Variants of an antibody Fv against a Rhizobium carbon monoxide dehydrogenase subunit

The target, an aerobic-type carbon monoxide dehydrogenase small subunit (CoxS/CutS family): MTLSSKQLSLTINDKAVGPIDVPEAMMMQDFLYEYLNLTGSRMGCGQGICHACTVIVEKDDGALEEMRTCIVGAHWFAGRKVRTVEGHAKRDANGAIMELSPVQQAFIEHFSFQCGYCTPGFVTAASVLLDKLRREPVRRAELEQAITNTLGSHICRCTGYVRYFEAVRDLALQTPGLVKA

The starting Fv: VH: DVQLQESGPSLVKPSQTLSLTCSVTGDTINIGMWSWIRKFPGNRLEYMGYVLGGGLTKYNPSLKSRISITRDTSKNQYYLDLNSVTTEDTATYYCANSGFEYWGQGTLVTVSA VL: DIVLTQSPATLSVTPGNSVSLSCRASQSVSDYLHWYQQKSHESPRLLIKYASTLESGIPSRFRGRGRGTRFRLSINSVETEDFGMYFCQQWKSFPLTFGGGTKLEIK

Modelled complex:
Amino acid sequence: MTLSSKQLSLTINDKAVGPIDVPEAMMMQDFLYEYLNLTGSRMGCGQGICHACTVIVEKDDGALEEMRTCIVGAHWFAGRKVRTVEGHAKRDANGAIMELSPVQQAFIEHFSFQCGYCTPGFVTAASVLLDKLRREPVRRAELEQAITNTLGSHICRCTGYVRYFEAVRDLALQTPGLVKA
Amino acid sequence: DVQLQESGPSLVKPSQTLSLTCSVTGDTINIGMWSWIRKFPGNRLEYMGYVLGGGLTKYNPSLKSRISITRDTSKNQYYLDLNSVTTEDTATYYCANSGFEYWGQGTLVTVSA
Amino acid sequence: DIVLTQSPATLSVTPGNSVSLSCRASQSVSDYLHWYQQKSHESPRLLIKYASTLESGIPSRFRGRGRGTRFRLSINSVETEDFGMYFCQQWKSFPLTFGGGTKLEIK
């Protein structure tokens, strides 16, 4: 008996990818790493708890949702629009970063990371939050709770959570249209 | 901006190997899916195959055993070799990126004695 | 291989009028279908991805629709720059295949 494969086609970072023969049991993280050399989603706990392995999926209505690639199979993503952490920064032909996203830049400015292990998950979660705030601004009094609700489920073993929180708060306040009086 | 550029000989004799280079700027071939496509006289397009960022290749069965796609990631180039060509391989050859948003200009290769 | 049949092979139109081009697949490709424009001596230009999503920089007079086996590309109020070849392409099943094309020409 052989392991069964199915052809997989999807959109990653705005680019059509596939059809590619992918084992039915392969996890999305392994597919991204081994087939496409997209290594920004990290294996953390392997059980979906720490959220280091998350990507963004666009739902049919255009809303963004986090998905944990270490516990969700690659074929679940068939036909979906996926953004990996690599898709937040612009890079040159050698892979060198040319331009960071606002979230990534804010994290650098606040020294929000220690080892880089947790940072992809926080970039993902913060990016989803800022997208929501662009569409549905919150009152200033509600901002801190919105940040906590978004970032608080991400486990940080490098003691960086407070700096991630501060970076997101300050970015939201300095970006026009995200926070209303 | 991403740019792709095909290069190689414009004339190849039957039974020889057609060899082309795609040079990529503005993106890395180490990530994603990178393709070769050709257009025959009469406007028929044929997808030839791809190489993935992880190194795997897949080729159109119509070309199997004659085609090879390789790459040199240090030069950010990938290559097409088509063996044992005939006049029926006369076509314009294109390289294209993962999303097919960017194509090279195309290079006409004529197979003639 | 999935065969894509485009019709008509040639479509003559006066600028300012609207047209619709057809692409039919021999089996379902869901919405894994792209549309390209190709003018003489140029590379294919991606117009529509996923059957209906307009590529960035493409004029809004282009519209794609369809799912499964039947697809259409509409051009509202054709402009002189729109004349050329139009191809559909599926990426549901390997090998990826293209339609035979529709030539859009001035009447």
């Amino acid at each position: 008996m052989t392991l069964s494969s199915k052809q997989l086609s999807l959109t990653i970072n705005d680019k059509a990818v596939g059809p590619i023969d992918v084992p039915e049991a392969m996890m999305m993280q392994d597919f991204l790493y081994e087939y496409l050399n997209l290594t920004g989603s990290r294996m953390g706990c392997g059980q979906g708890i720490c959220h280091a392995c998350t990507v963004i999926v666009e739902k049919d209505d255009g809303a963004l949702e986090e998905m944990r690639t270490c516990i969700v199979g690659a074929h679940w993503f068939a036909g979906r629009k996926v953004r990996t952490v690599e898709g937040h920064a612009k890079r040159d032909a050698n892979g060198a970063i040319m331009e960071l996203s606002p979230v990534q830049q804010a994290f650098i400015e606040h020294f929000s990371f220690q080892c880089g292990y947790c940072t992809p998950g926080f970039v993902t979660a913060a990016s989803v939050l800022l997208d929501k705030l662009r569409r549905e601004p919150v009152r200033r009094a509600e901002l801190e709770q919105a940040i906590t609700n978004t970032l608080g489920s991400h486990i940080c073993r490098c003691t960086g959570y407070v700096r991630y929180f501060e970076a997101v708060r300050d970015l939201a306040l300095q970006t026009p249209g995200l926070v209303k009086a | 901006d991403v740019q792709l550029q095909e290069s190689g000989p414009s004339l190849v004799k039957p039974s020889q190997t057609l060899s082309l280079t795609c040079s990529v700027t503005g993106d890395t071939i180490n990530i994603g899916m990178w393709s070769w496509i050709r257009k025959f006289p009469g406007n028929r397009l044929e997808y030839m195959g791809y190489v993935l960022g992880g190194g795997l290749t897949k080729y159109n069965p119509s070309l199997k055993s004659r085609i090879s796609i390789t790459r040199d990631t240090s030069k950010n180039q990938y290559y097409l070799d088509l063996n044992s060509v005939t006049t029926e391989d006369t076509a314009t050859y294109y390289c294209a990126n993962s999303g097919f948003e960017y194509w090279g200009q195309g290079t006409l290769v004529t197979v003639s004695a | 291989d999935i065969v894509l049949t485009q019709s008509p092979a040639t479509l003559s139109v006066t600028p300012g009028n609207s047209v619709s081009l057809s692409c039919r697949a021999s089996q379902s490709v869901s919405d894994y279908l792209h549309w390209y424009q190709q003018k003489s001596h140029e590379s294919p230009r991606l117009l529509i991805k996923y059957a209906s999503t307009l590529e960035s920089g493409i004029p809004s007079r282009f519209r794609g629709r369809g799912r499964g086996t039947r697809f259409r590309l509409s051009i509202n109020s054709v402009e002189t720059e729109d004349f050329g070849m139009y191809f559909c392409q599926q990426w549901k099943s390997f090998p990826l295949t293209f339609g035979g094309g529709t030539k859009l020409e001035i009447k």

The site comprised the target's strands and loops from Gln7 to Asp21, the helix end and loop from Tyr35 to Leu38, and Gly79. Numbering runs sequentially along each chain; residues marked VH or VL are the antibody's, and unmarked ones are the target's. All structures and binding effects were computed predictions, and none was measured. Each variant was compared with the baseline, the best design up to that point.

1. VH p.Asn30Ser with VL p.Trp91Leu/p.Leu96Val. The backbone of VH Asn30 hydrogen-bonded to Asn37. VL Trp91 lay against Ser9, Leu10 and Ala16, its backbone bonded to Ser9, and VL Leu96 rested on Pro19. The variant came out far behind in the prediction, with no reliable docking from which to read contacts. Shrinking two hydrophobic VL residues together may have loosened the fit.

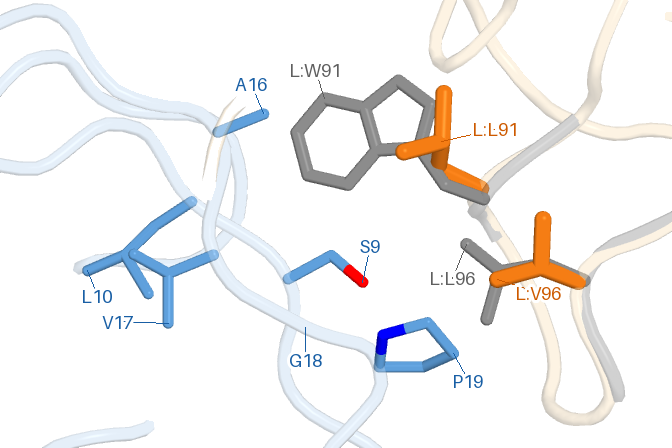
VL p.Trp91Leu/p.Leu96Val overlaid on the earlier pose near Ser9, Ala16 and Pro19, with old side chains gray, new ones orange and target residues blue. Throughout, dashed lines are the polar contacts of just the one model drawn; the text goes by what most predictions agree on, which may be fewer bonds.

2. VH p.Leu56His with VL p.Tyr32Leu/p.Phe94Tyr. VH Leu56 contacted Tyr35, VL Tyr32 covered Ser9 and Gly79 and hydrogen-bonded to the Gly79 backbone, and VL Phe94 leaned on Pro19, its backbone bonded to Gln7. A large predicted loss followed, and the pose became uncertain. Leucine could not supply the tyrosine's hydrogen bond, one possible cause among several.

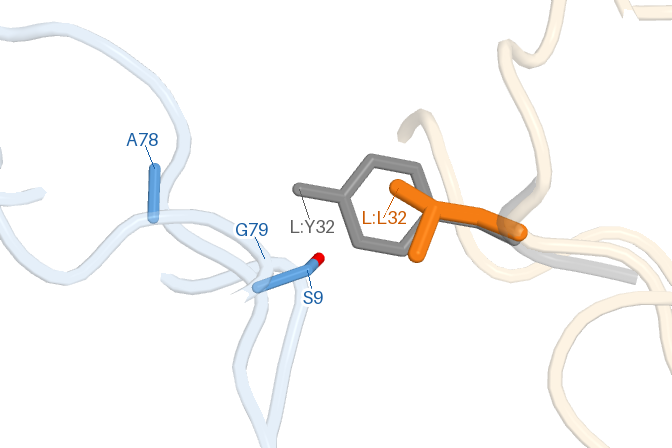
VL p.Tyr32Leu overlaid on the earlier pose beside Ser9 and Gly79.

3. VH p.Gly53Ser/p.Gly99Ser with VL p.Trp91Ile. VH Gly53 grazed Tyr35, Leu36 and Asn37, VH Gly99 brushed Lys15 and Ala16, and VL Trp91 sat against Ser9, Leu10 and Ala16. The combination was predicted to be strongly deleterious and gave no dependable pose. The glycines' faint contacts explained little, though their loops may have needed glycine's backbone freedom.

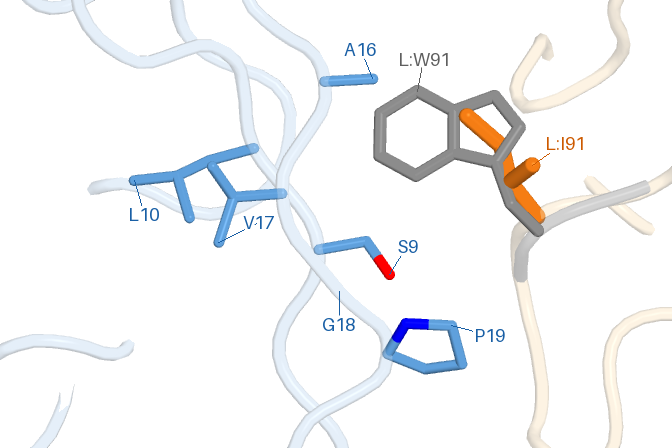
VL p.Trp91Ile overlaid on the earlier pose near Ser9, Leu10 and Ala16.

4. VH p.Leu56Val/p.Gly99Glu with VL p.Tyr32Phe. These residues had met Tyr35, the edge of Lys15 and Ala16, and Ser9 and Gly79, respectively. The variant was expected to be a much weaker binder, and its placement was unresolved. Phenylalanine kept the ring but lacked the hydroxyl for bonding to Gly79; a shorter reach toward Tyr35 or crowding at VH 99 could equally have mattered.

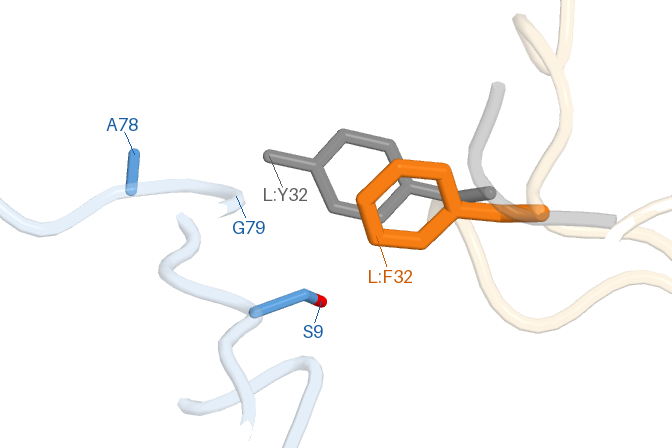
VL p.Tyr32Phe with Ser9, Ala78 and Gly79.

5. VH p.Gly54Asp/p.Glu101Val. VH Gly54 shared a main-chain hydrogen bond with Tyr35, and VH Glu101 formed a salt bridge with Lys15. The swaps were expected to hurt badly, and no convincing complex emerged. Valine could not pair with the lysine, while aspartate may have disturbed the close backbone approach to the helix end.

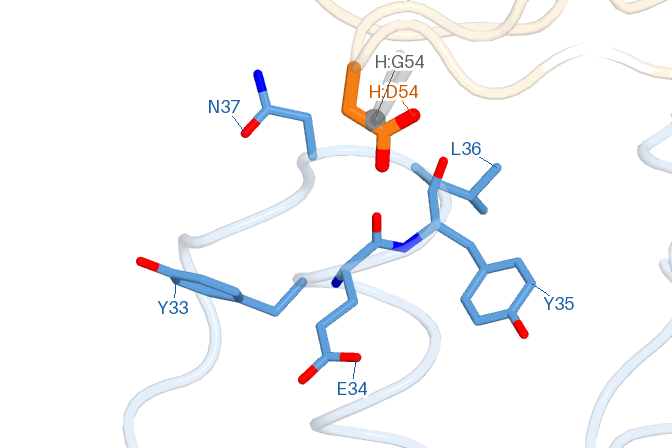
VH p.Gly54Asp overlaid on the earlier pose near Glu34, Tyr35 and Leu36.

6. VH p.Leu52Ile/p.Gly54Pro/p.Gly99Asn. VH Leu52 nestled against Ile20 and Tyr35, VH Gly54 bonded to the Tyr35 backbone, and VH Gly99 skimmed Lys15 and Ala16. In the prediction this variant fell far behind, without a trustworthy pose. Proline has no amide hydrogen and restricts the backbone, so it plausibly distorted CDR-H2.

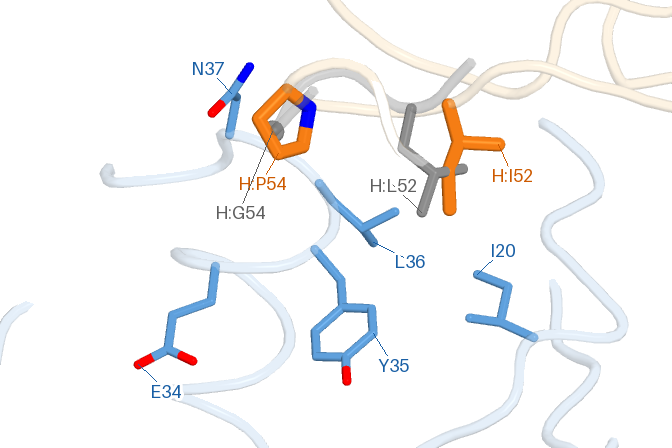
VH p.Leu52Ile/p.Gly54Pro with Ile20, Tyr35 and Leu36.

7. VH p.Ile29Val with VL p.Tyr50Trp. VH Ile29 had no lasting target contact, while VL Tyr50 lay on Thr11 and hydrogen-bonded to it. This was a predicted gain and became the baseline. VL Trp50 kept a bond to Thr11 and spread onto Leu10 and Gly79, while VH Val29 stayed off the target. VH Gly99 gained a main-chain bond with Ala16, and VL Tyr32 lost its packing against Gly79. The broader indole, still a hydrogen-bond donor, was the likelier contributor, though it was not tested alone.

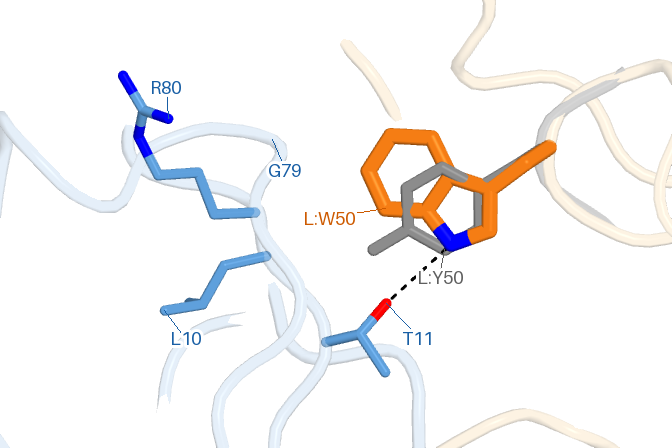
VL p.Tyr50Trp with Leu10, Thr11 and Gly79.

8. VH p.Asp27Asn with VL p.Tyr32Arg. In the new baseline, VH Asp27 formed a salt bridge with Lys15, and VL Tyr32 rested on Ser9 and bonded to the Gly79 backbone. The predicted loss was large, leaving the docking in doubt. Neutralizing the aspartate removed an ion pair, and flexible arginine may have been a poor substitute for a flat ring.

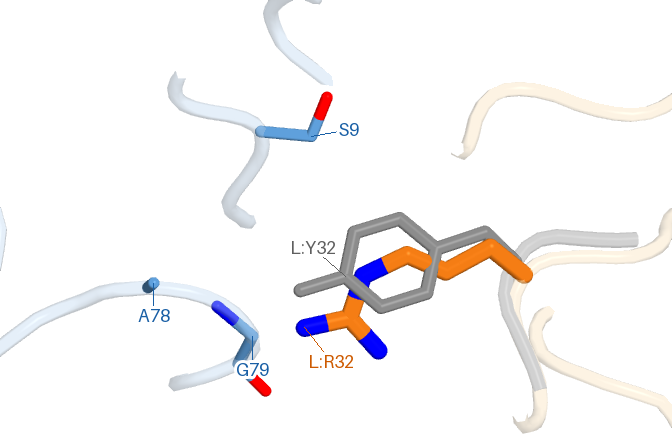
VL p.Tyr32Arg overlaid on the earlier pose beside Ser9 and Gly79.

9. VH p.Gly53Ser/p.Ser98Ile. VH Gly53 lightly touched Tyr35, Leu36 and Asn37, and VH Ser98 sat against Lys15. The pair was predicted to be highly deleterious, with no settled pose. Both swaps added bulk near the target, where there may have been little room.

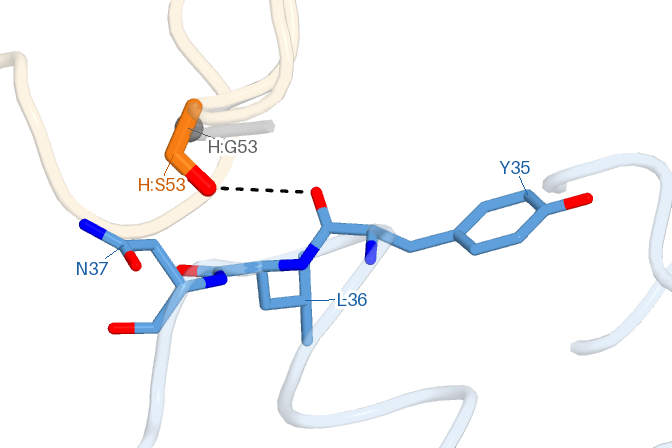
VH p.Gly53Ser with Tyr35, Leu36 and Asn37.

10. VH p.Ile31Ser/p.Ser98Asp with VL p.Ser93Thr. VH Ile31 contacted Asn37 and Leu38, VH Ser98 met Lys15, and VL Ser93 just reached Gln7 and Pro19. A much weaker binder was expected, and it could not be placed reliably. Serine probably gave up hydrophobic contact with Leu38, and an acid near Lys15 did not rescue the combination.

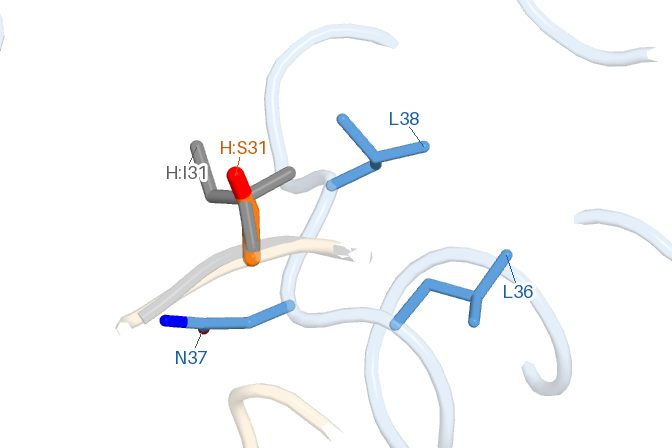
VH p.Ile31Ser overlaid on the earlier pose near Asn37 and Leu38.

11. VH p.Thr28Gly/p.Leu52Trp/p.Gly54Ala. VH Thr28 made no persistent contact, VH Leu52 lay against Ile20 and Tyr35, and VH Gly54 bonded to the Tyr35 backbone. These swaps came out far behind in the prediction and yielded no credible docking. The indole may have been too large, and even a methyl at VH 54 may have strained the loop.

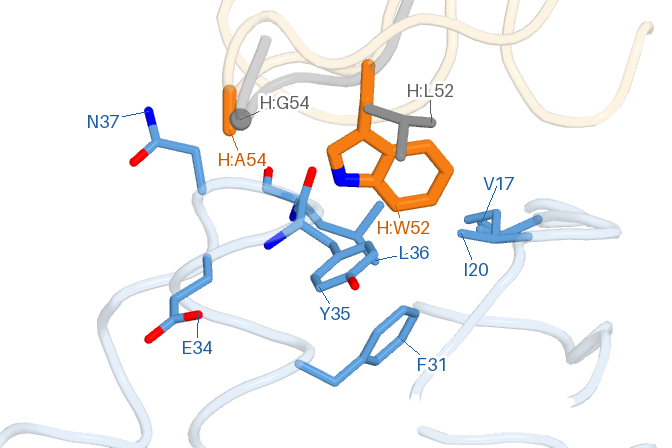
VH p.Leu52Trp/p.Gly54Ala overlaid on the earlier pose near Ile20 and Tyr35.

12. VH p.Gly32Phe/p.Met33Glu. VH Gly32 offered only a main-chain bond with Leu36, and VH Met33 rested on Gly18. The swaps were predicted to be beneficial and were carried forward. VH Phe32 kept that bond and packed against Ile12, Asn13, Lys15, Val17 and Leu38, while VH Glu33 hydrogen-bonded to the Gly18 backbone. VH Glu101 regained its salt bridge with Lys15, but VH Tyr50 lost a bond to the Pro19 backbone. The ring probably filled a vacant, largely hydrophobic hollow, although the glutamate's share could not be separated.

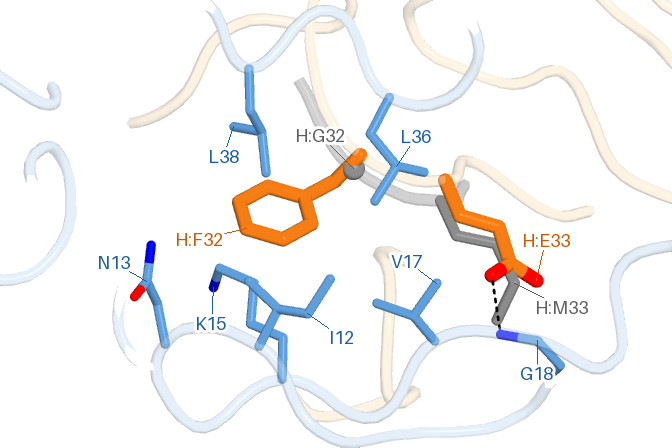
VH p.Gly32Phe/p.Met33Glu with Ile12, Lys15, Val17, Gly18 and Leu38.

13. VH p.Asn30Ser/p.Ser98Gly with VL p.Trp91Asn. VH Asn30 bonded to Asn37 through backbone and side chain, and VH Ser98 touched Lys15 and bonded to the Ala16 backbone. VL Trp91 covered Ser9, Leu10, Ala16 and Val17, its backbone bonded to Ser9. The variant came out ahead in the prediction and became the baseline. VH Ser30 and VL Asn91 retained just their backbone bonds, VH Gly98 only grazed Ala16, and VH Phe32 let go of Val17. VH Glu101 traded its salt bridge for packing on Lys15 and a bond to the Ala16 backbone, and framework VL Lys49 reached the Asp14 backbone. Smaller residues perhaps let the Fv settle differently. Evidently the tryptophan was dispensable here, and VH Ser30, also present in variant 1, was tolerated.

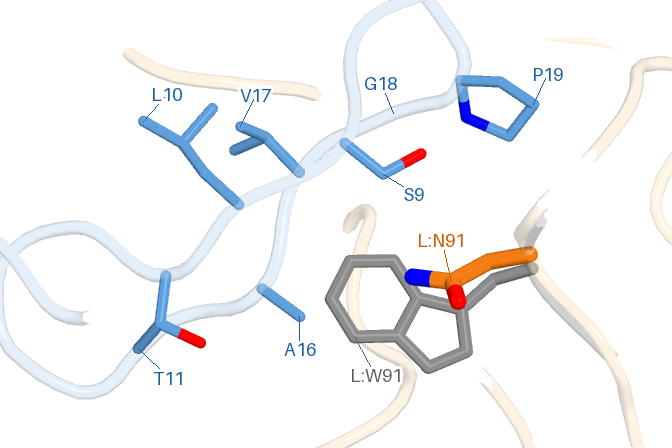
VL p.Trp91Asn with Ser9, Leu10, Ala16 and Val17.

14. VH p.Leu52Phe/p.Glu101Leu. VH Leu52 still contacted Ile20 and Tyr35, while VH Glu101 lay along Lys15 and bonded to the Ala16 backbone. The changes were expected to hurt severely, and no pose was well supported. Leucine could not replace the carboxylate's hydrogen bond, and phenylalanine may have crowded Tyr35.

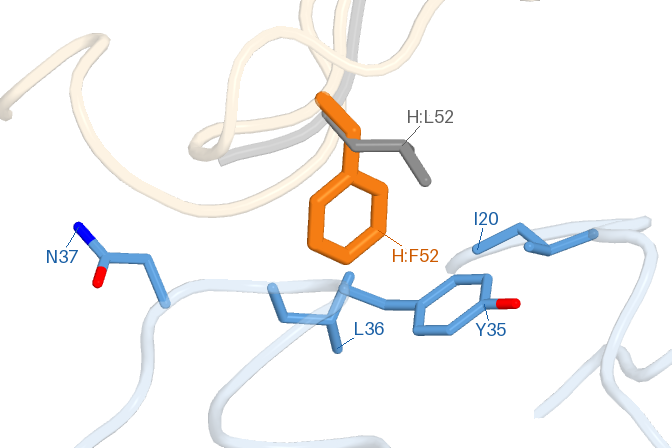
VH p.Leu52Phe overlaid on the earlier pose near Ile20 and Tyr35.

15. VH p.Leu52Arg with VL p.Phe94Pro. VH Leu52 sat against Ile20 and Tyr35, and VL Phe94 covered Pro19, its backbone bonded to Gln7. The result was a large predicted loss with an indeterminate pose. Arginine brought charge to a hydrophobic patch, and proline removed a ring and constrained the backbone; either could have been responsible.

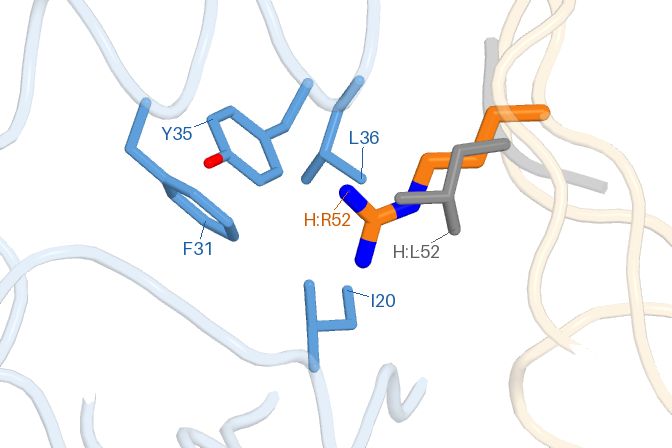
VH p.Leu52Arg overlaid on the earlier pose near Ile20, Tyr35 and Leu36.

The best design was variant 13, carrying VH p.Ile29Val/p.Asn30Ser/p.Gly32Phe/p.Met33Glu/p.Ser98Gly and VL p.Tyr50Trp/p.Trp91Asn. It was expected to be a much stronger binder than the start, with moderate confidence in its modelled interface.

Its sequence: VH: DVQLQESGPSLVKPSQTLSLTCSVTGDTVSIFEWSWIRKFPGNRLEYMGYVLGGGLTKYNPSLKSRISITRDTSKNQYYLDLNSVTTEDTATYYCANGGFEYWGQGTLVTVSA VL: DIVLTQSPATLSVTPGNSVSLSCRASQSVSDYLHWYQQKSHESPRLLIKWASTLESGIPSRFRGRGRGTRFRLSINSVETEDFGMYFCQQNKSFPLTFGGGTKLEIK

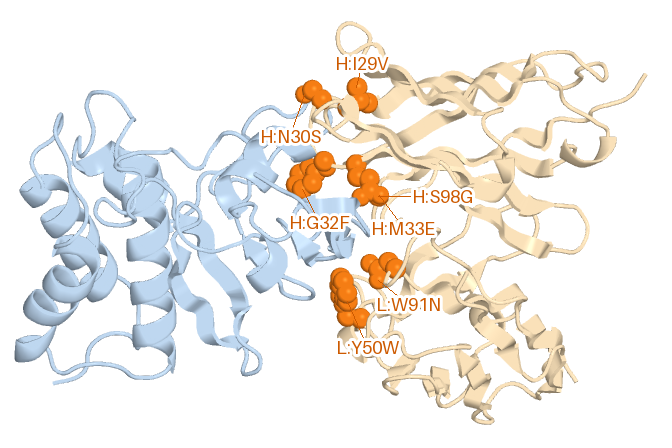
The final complex, target pale blue and binder pale orange, with side chains that differ from the start as orange spheres.

Since swaps always came in groups, the preferences at single positions remained inferences. The predictions favored aromatics at VH 32, against Ile12, Lys15 and Leu38, and at VL 50, over Leu10 and Gly79. They favored keeping hydrophobic contacts from VH Ile31 to Leu38, VH Leu52 and Leu56 to Tyr35, and VL Phe94 and Leu96 to Pro19. Polar groups suited the exposed target backbone, with VH Glu33 at Gly18, VH Glu101 at Ala16 and the VL Tyr32 hydroxyl at Gly79, while VH Lys58 paired with Asp21. Small residues sufficed at VH 30 and VL 91, where the backbone did the bonding. The predictions argued against replacing the glycines at VH 53, 54 and 99, enlarging VH 98, reshaping VH Leu52, exchanging VL Tyr32 or making VH 101 hydrophobic.